# A nanobody against a DinB-like protein

The starting design was a 122-residue nanobody set against a DinB-like domain-containing protein from Chloroflexota. All structures and binding outcomes described here came from a model, and none was measured.

Target: MSEDTREQLISKLETSQRQLTALLNSVADNQDWQPSPDAWSFRYQAAHLATVEKEAYWDRVTRIAAGENPHFEPYFNTGRDFSQHELGNSLREWAVTRRKIIDFVRSLPQEKITLTGTHDTFGTITVLDVLQGMLDHDREHLGELTQLVADCRTEVQHS

Starting nanobody: QVQLVESGGGSVQAGGSLRLSCAASGSVSRVDLMGWYRQAPGKQRELVAAIARSGKAEYADFVKGRFTISRDNAKNTVYLQMNSLKPEDTAVYYCKAEVVGSTLSDRPKGYWGQGTQVTVSS

In silico complex, binder last:
């Protein structure tokens, strides 16, 4: 059961990452476009994806699987300056980290899948809960970015 | 629904101090991240400082050593102590509260206050 669930989550994560990557690559030439002055650019979006993967998701899965019984706060992007991050490089770094997480989780013995940590909001979480959170995160960004890419293309086409 | 009420803004001479406060109310039992942003005329809104429920604080680089953020979790209130104020600190200061939603993504939903003016004279 957990092995079937694990592989189903992994398959969905590979799909969602491909979809986001294709979408962001399609606007790489406009990576500094913003729908409004306060909104994230595509550069920032890509850097955020790479950074949350490395700083939150990788940390969470490895520390839970190590039996540390870790405690996590929600991940916030507050105060981050991604002006030096190039969109294409960010997507490549994101892909590397996602592959590491997937390979790590796929290789985990059954007894480590049941280990837990705690999250301020969600309480007790397992490695599979982290993967589900990664998928929810991807899908939320995909919905938003689909509209933003369409808006960007419309604006660029008319100027 | 979350409402944010800022207070403590005003005018001071360069080198002076102000203390901002912001209380969150409404249908929320817990606010995960609280912070202050500022916007000068013709500029983009920028982070000043933020503080998690744990008390862990982060500051923008331009703020280091001059401002201190703190919070009272029981009152869902955040404070910003602003010392050694400079004319370039003149801006509208906005409180932001972030509440993590129901998905396991832990993506927050953000709420903004109406802003309070800070004016620093040379």
């Amino acid at each position: 059961m957990s092995e079937d669930t694990r592989e189903q989550l992994i398959s969905k994560l590979e799909t969602s990452q491909r979809q986001l990557t294709a979408l962001l690559n399609s606007v790489a030439d406009n990576q500094d476009w913003q729908p409004s002055p306060d909104a994230w650019s595509f550069r920032y979006q890509a850097a955020h994806l790479a950074t949350v993967e490395k700083e939150a998701y990788w940390d969470r899965v490895t520390r839970i699987a190590a039996g540390e019984n870790p405690h996590f706060e929600p991940y916030f992007n507050t105060g981050r300056d991604f002006s030096q991050h190039e969109l294409g490089n960010s997507l490549r770094e994101w892909a590397v980290t996602r592959r590491k997480i997937i390979d790590f989780v796929r290789s985990l013995p059954q007894e480590k899948i049941t280990l837990t940590g705690t999250h301020d909001t969600f309480g007790t979480i397992t490695v599979l809960d982290v993967l589900q959170g990664m998928l929810d995160h991807d899908r939320e960004h995909l919905g938003e970015l689909t509209q933003l890419v369409a808006d960007c293309r419309t604006e660029v086409q008319h100027s | 629904q979350v409402q944010l009420v800022e207070s403590g803004g005003g005018s001071v001479q360069a080198g002076g101090s102000l203390r901002l406060s912001c209380a969150a109310s409404g249908s929320v039992s817990r606010v995960d991240l609280m912070g202050w942003y500022r916007q000068a005329p013709g500029k983009q809104r920028e982070l000043v400082a933020a503080i998690a429920r744990s008390g862990k604080a982060e500051y923008a680089d331009f703020v280091k050593g001059r401002f201190t953020i703190s919070r009272d979790n029981a009152k869902n209130t955040v404070y910003l102590q602003m010392n050694s104020l400079k004319p370039e600190d003149t801006a509208v200061y906005y409180c932001k509260a972030e509440v993590v939603g129901s998905t396991l993504s832990d993506r927050p939903k953000g709420y903004w206050g109406q802003g309070t003016q800070v004016t620093v004279s040379s």

Residues are numbered sequentially along each chain, not by an antibody scheme.

CDR3 made most of the contacts, reaching the target's Phe122 and the helical surface from Asp129 to Glu144. It also met the target's loop from Glu73 to Gly79, as did CDR1, CDR2 and the framework. Each step made one change to the template, meaning the best design so far, and was judged against it.

## CDR1 and CDR3 around the target's Phe76 loop

The D32Y variant was predicted to be detrimental to binding. In CDR1, Asp32 had packed on the target's Pro74, and tyrosine added contact with Phe76. However, the binder's Thr103 and Leu104 lost their contacts with the target's Asp136. Despite some gains elsewhere, the larger ring may have unsettled CDR3.

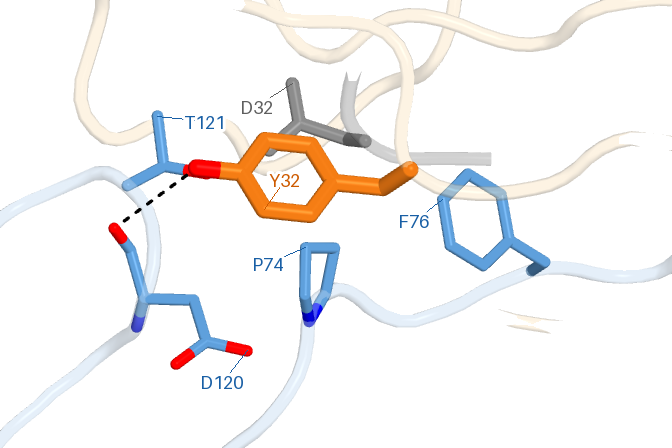
D32Y with target Pro74, Phe76, Asp120 and Thr121; close-ups show the old side chain in gray, the new in orange and target residues in blue. Each close-up shows one of several predicted models, with close polar atoms joined by dashes; a bond that most other predictions lack is treated as absent in the text.

With S102Y, modelled binding deteriorated sharply. Ser102 in CDR3 had only grazed the target's Phe122, and the variant could not be placed reliably. So faint a contact did not explain the loss.

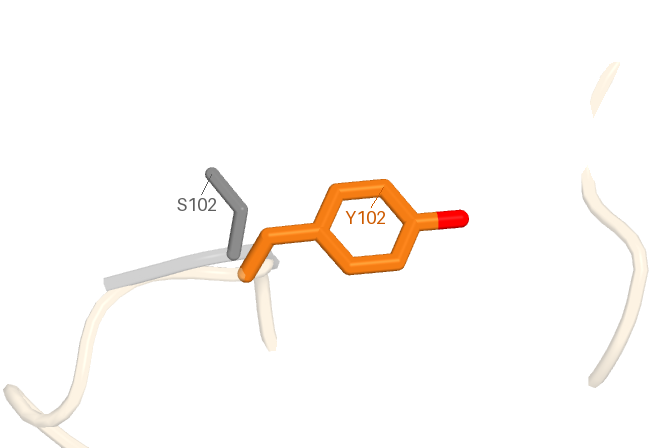
S102Y, with no target residue near enough to draw.

P108T was computed to be positive for binding and became the template. In CDR3, Pro108 had packed on the target's Phe76. Threonine kept that contact and hydrogen-bonded to Asn77, which proline's side chain cannot do. The binder's framework Tyr37 and Leu47 also reached the target's Gly79, although CDR2's Ser54 lost its bond to Glu73. A small polar side chain apparently suited this loop.

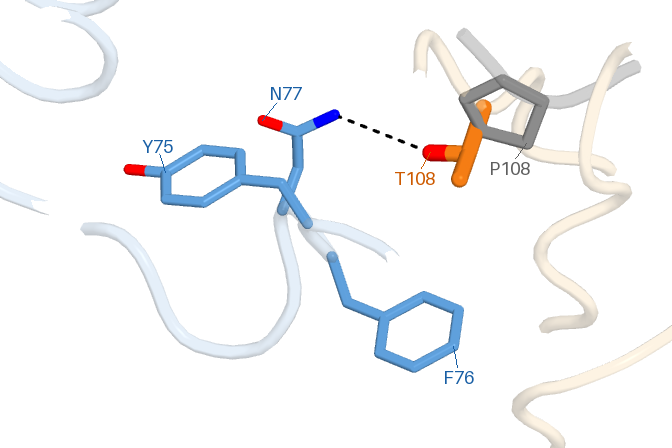
P108T with target Tyr75, Phe76 and Asn77.

## CDR3 and the target's acidic helix

The R107Y form was predicted to perform far worse than the template. Arg107 in CDR3 had lain against the target's His137, Glu140 and His141, hydrogen-bonding to His141 and forming salt bridges with Glu140 and Glu144. Tyrosine offered only a hydrogen bond to Glu144. Removing a positive charge beside these glutamates was the likely cost.

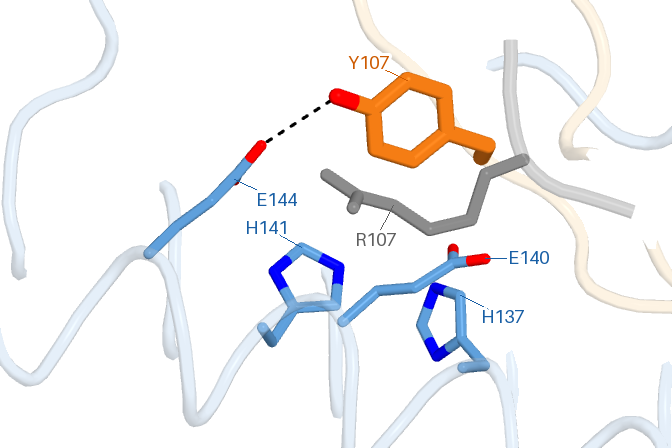
R107Y with target His137, Glu140, His141 and Glu144.

For G110D, expected affinity fell steeply. Gly110 in CDR3 had no lasting contact with the target, and the variant had no dependable pose. Glycine allows backbone shapes that other residues resist, so the loop may have needed that freedom.

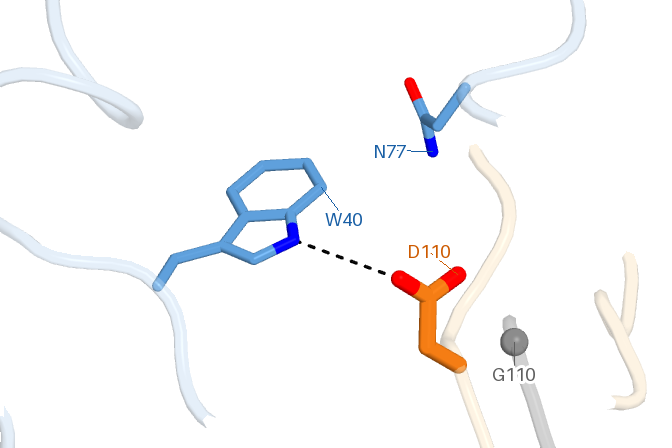
G110D with target Trp40 and Asn77.

## CDR1, CDR2 and the neighboring CDR3 loop

R30K shifted predicted binding unfavorably. Arg30 in CDR1 had just brushed the target's Thr121, while lysine made no persistent contact. The binder's Glu98 also lost a hydrogen bond to the backbone of the target's Thr78. The charge was unchanged, so arginine's reach or shape may have mattered, though the contacts gave little evidence.

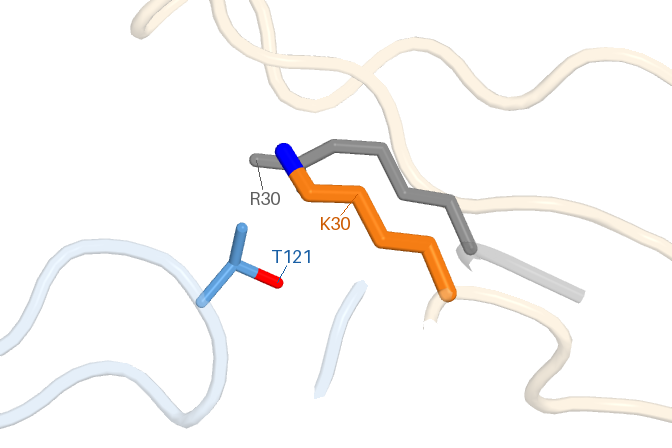
R30K with target Thr121.

The L33V variant was predicted to be strongly beneficial and was carried forward, making the template L33V+P108T. In CDR1, Leu33 had packed on the target's Phe76 and Thr78, whereas valine touched only Phe76. Other binder residues gained packing: Tyr37 on Gly79, Glu98 on Thr78 and Val100 on Phe76. The shorter side chain probably let the target's loop settle closer while keeping a hydrophobic partner for its ring.

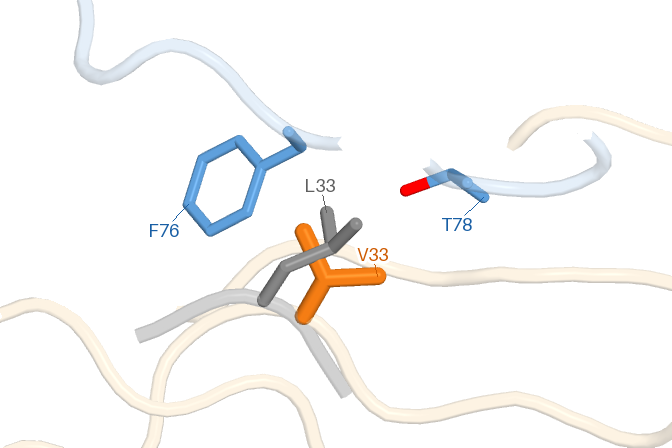
L33V with target Phe76 and Thr78.

With A52R, modelled binding deteriorated. Ala52 in CDR2 had made no regular contact. Arginine formed a salt bridge with the target's Glu73 and a hydrogen bond to the Pro74 backbone, and the binder's Lys56 also paired with Glu73. But the binder's Leu47 left Thr78, Asp106 left Phe122, and Arg107 lost its salt bridge with Glu140. The new bonds at the edge seemed to come at the expense of more valuable central contacts.

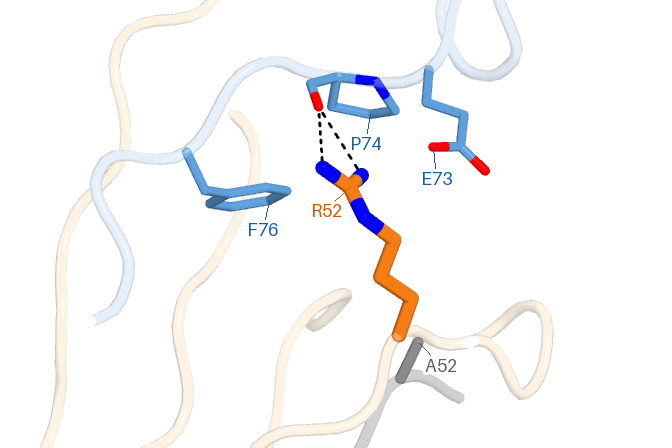
A52R with target Glu73, Pro74 and Phe76.

G101S was computed to be strongly negative for binding. Gly101 in CDR3 had made only glancing contact with the target's Thr121, and the serine variant gave no trustworthy pose. That even a small side chain cost so much suggested a turn that depended on glycine.

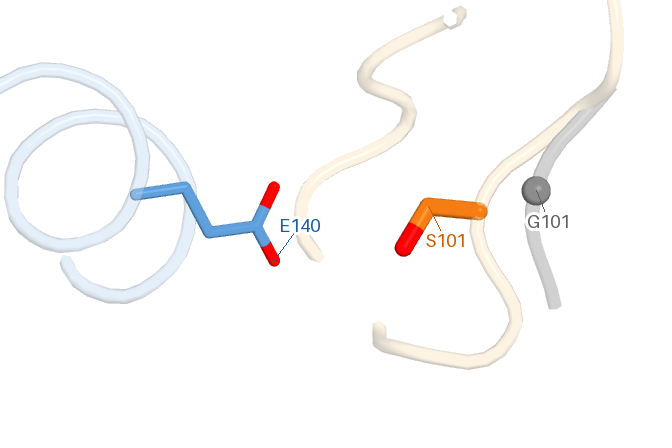
G101S with target Glu140.

D32Y, tried on the newer template, was predicted to perform far worse than it. Asp32 now packed on the target's Phe76. Tyrosine kept this, added Pro74 and Asp120, and hydrogen-bonded to Asp120. Yet the same contacts of the binder's Leu47, Asp106 and Arg107 disappeared as with A52R. In both backgrounds, tyrosine gained contacts locally while CDR3 lost some, consistent with its bulk disturbing the overall fit.

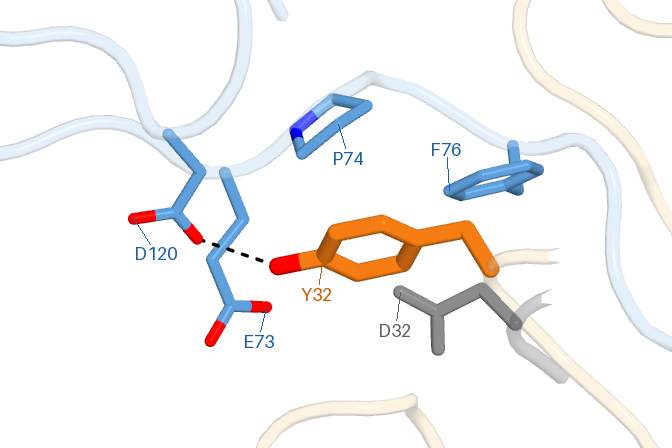
D32Y with target Glu73, Pro74, Phe76 and Asp120.

## CDR3 between the target's loops and helix

For R107Y on this template, expected affinity again fell steeply. This time tyrosine preserved arginine's packing on the target's His137, Glu140 and His141, and it also packed on and hydrogen-bonded to Glu144. The salt bridges were still missing. Together, the two steps suggested that covering this surface could not replace matching its charge.

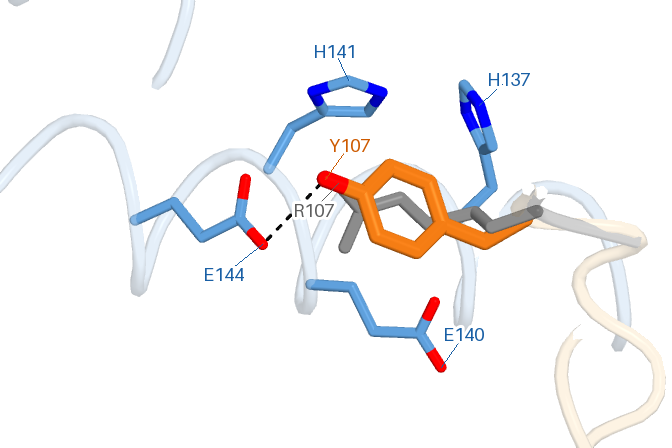
R107Y with target His137, Glu140, His141 and Glu144.

L104T moved predicted binding far in the unfavorable direction. Leu104 in CDR3 had packed on the target's Phe122 and Gln132, and the variant could not be positioned with confidence. Threonine is shorter and more polar, so it may have failed to fill that space.

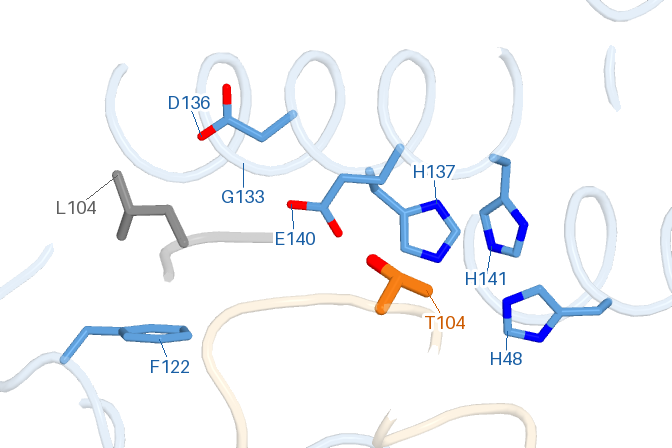
L104T laid onto the template's pose, with target His48, Phe122, Gly133, Asp136, His137, Glu140 and His141.

The V100L variant was predicted to be highly detrimental. Like Val100 in CDR3, leucine packed on the target's Pro74 and Phe76. Elsewhere, the binder's Tyr37 left Gly79, Arg107 lost its salt bridge with Glu140, and Thr108 lost its bond to the Tyr75 backbone. A single extra carbon, differently branched, apparently disturbed the surrounding fit.

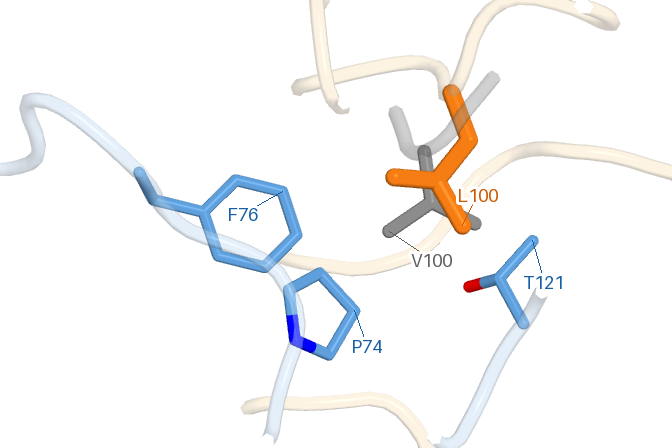
V100L with target Pro74, Phe76 and Thr121.

With T108I, modelled binding deteriorated severely. In this template, Thr108 packed on the target's Phe76 and hydrogen-bonded to the Tyr75 backbone. The variant had no reliable pose. Isoleucine shares threonine's branching but is larger and lacks the hydroxyl. Proline had been tolerated without a hydroxyl, so bulk probably contributed along with the lost polarity.

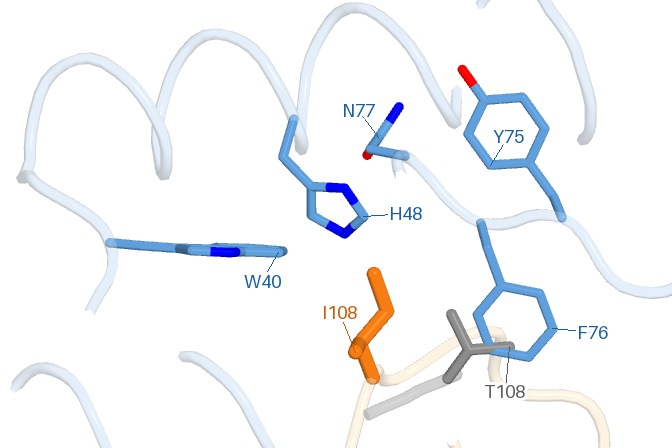
T108I with target Trp40, His48, Tyr75, Phe76 and Asn77.

L104W was computed to be strongly negative for binding. Where the binder's leucine had fitted against the target's Phe122 and Gln132, tryptophan yielded no convincing arrangement. Hydrophobicity alone seemed insufficient, and the broad, rigid ring may have been too large.

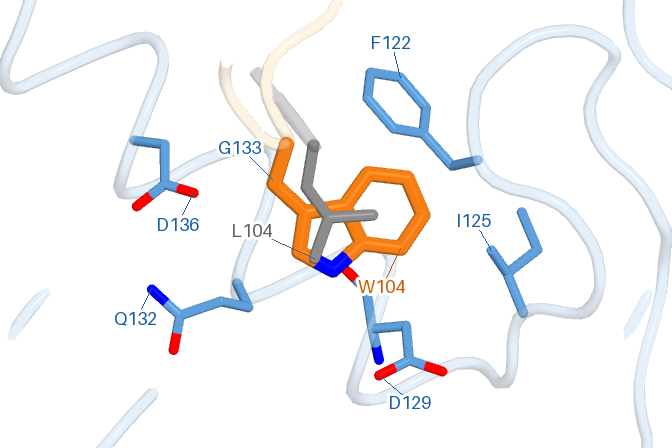
L104W with target Phe122, Ile125, Asp129, Gln132, Gly133 and Asp136.

The L104K form was predicted to perform far worse than the template, and its placement was also uncertain. Lysine put a charged, unbranched chain where leucine had met the target's Phe122, and the nearby aspartates evidently did not compensate. The threonine, tryptophan and lysine results together pointed to a need for leucine's size and nonpolar character.

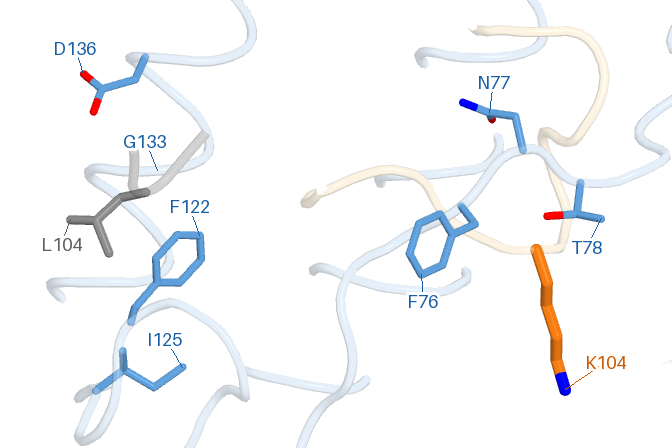
L104K laid onto the template's pose, with target Phe76, Asn77, Thr78, Phe122, Ile125, Gly133 and Asp136.

For S105Q, expected affinity dropped greatly. Ser105 in CDR3 had sat against the target's Asp136 and His137 and hydrogen-bonded to Glu140. No credible pose emerged for the variant. Glutamine can also form hydrogen bonds, but it was probably too long for a position so close to the helix.

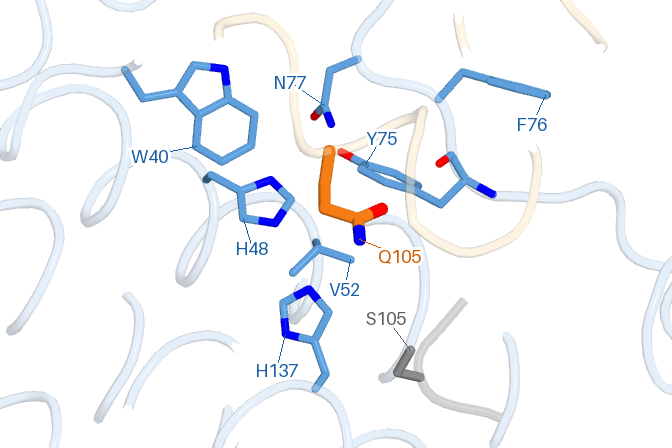
S105Q laid onto the template's pose, with target Trp40, His48, Val52, Tyr75, Phe76, Asn77 and His137.

V100P shifted predicted binding very unfavorably. The binder's valine had packed on the target's Pro74 and Phe76, while the proline variant's position remained unresolved. Proline restricts the backbone and removes its amide hydrogen, which may have distorted CDR3. Taken with leucine, this suggested that valine's particular shape mattered.

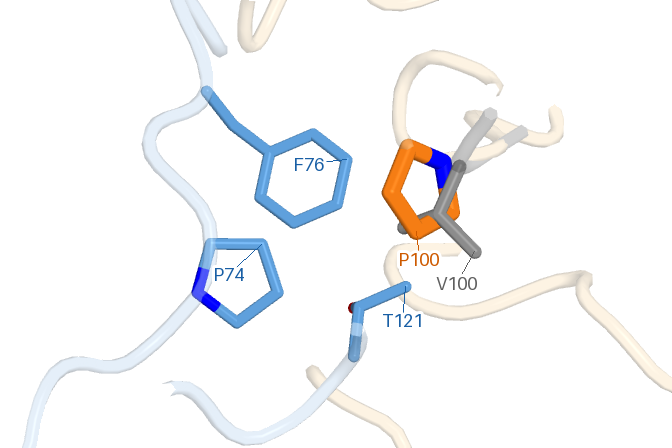
V100P with target Pro74, Phe76 and Thr121.

## What the target favored

The best design was L33V+P108T. It was predicted to bind far better than the start, and its interface was modelled with confidence.

Final nanobody: QVQLVESGGGSVQAGGSLRLSCAASGSVSRVDVMGWYRQAPGKQRELVAAIARSGKAEYADFVKGRFTISRDNAKNTVYLQMNSLKPEDTAVYYCKAEVVGSTLSDRTKGYWGQGTQVTVSS

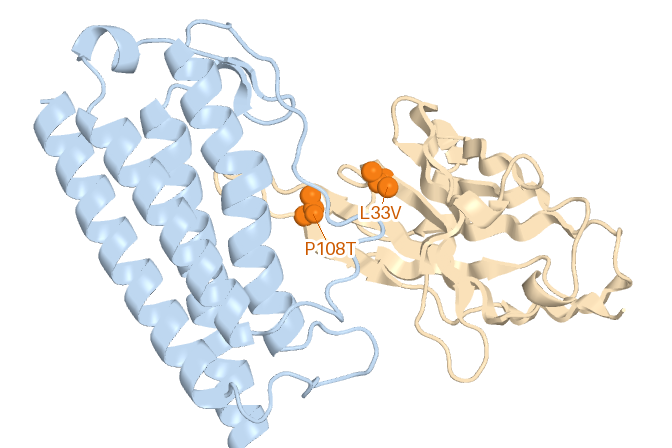
The whole final complex, with the target in pale blue, the binder in pale orange and the side chains that differ from the start as orange spheres.

Around the target's Phe76, the predictions favored compact binder side chains: valine at 33 and 100, and threonine at 108, where a hydroxyl could bond to the loop. Along the helix, they favored a medium-sized hydrophobic leucine at 104, a small polar serine at 105, and a positively charged arginine at 107 facing Glu140 and Glu144.

Other binder residues carried the interface but were never varied. Asp106 paired with the target's Arg60 and hydrogen-bonded to His119 and the Tyr75 backbone. Glu98, Tyr37 and Leu47 held the target's stretch from Phe76 to Gly79, while framework Arg45 and Trp112 met its Asp38.

The predictions argued against replacing the binder's Gly101 or Gly110, against tyrosine at 32 or 102, and against lysine at 30 or arginine at 52. Overall, they favored a close fit with CDR3's contacts intact over larger side chains that reached for new ones.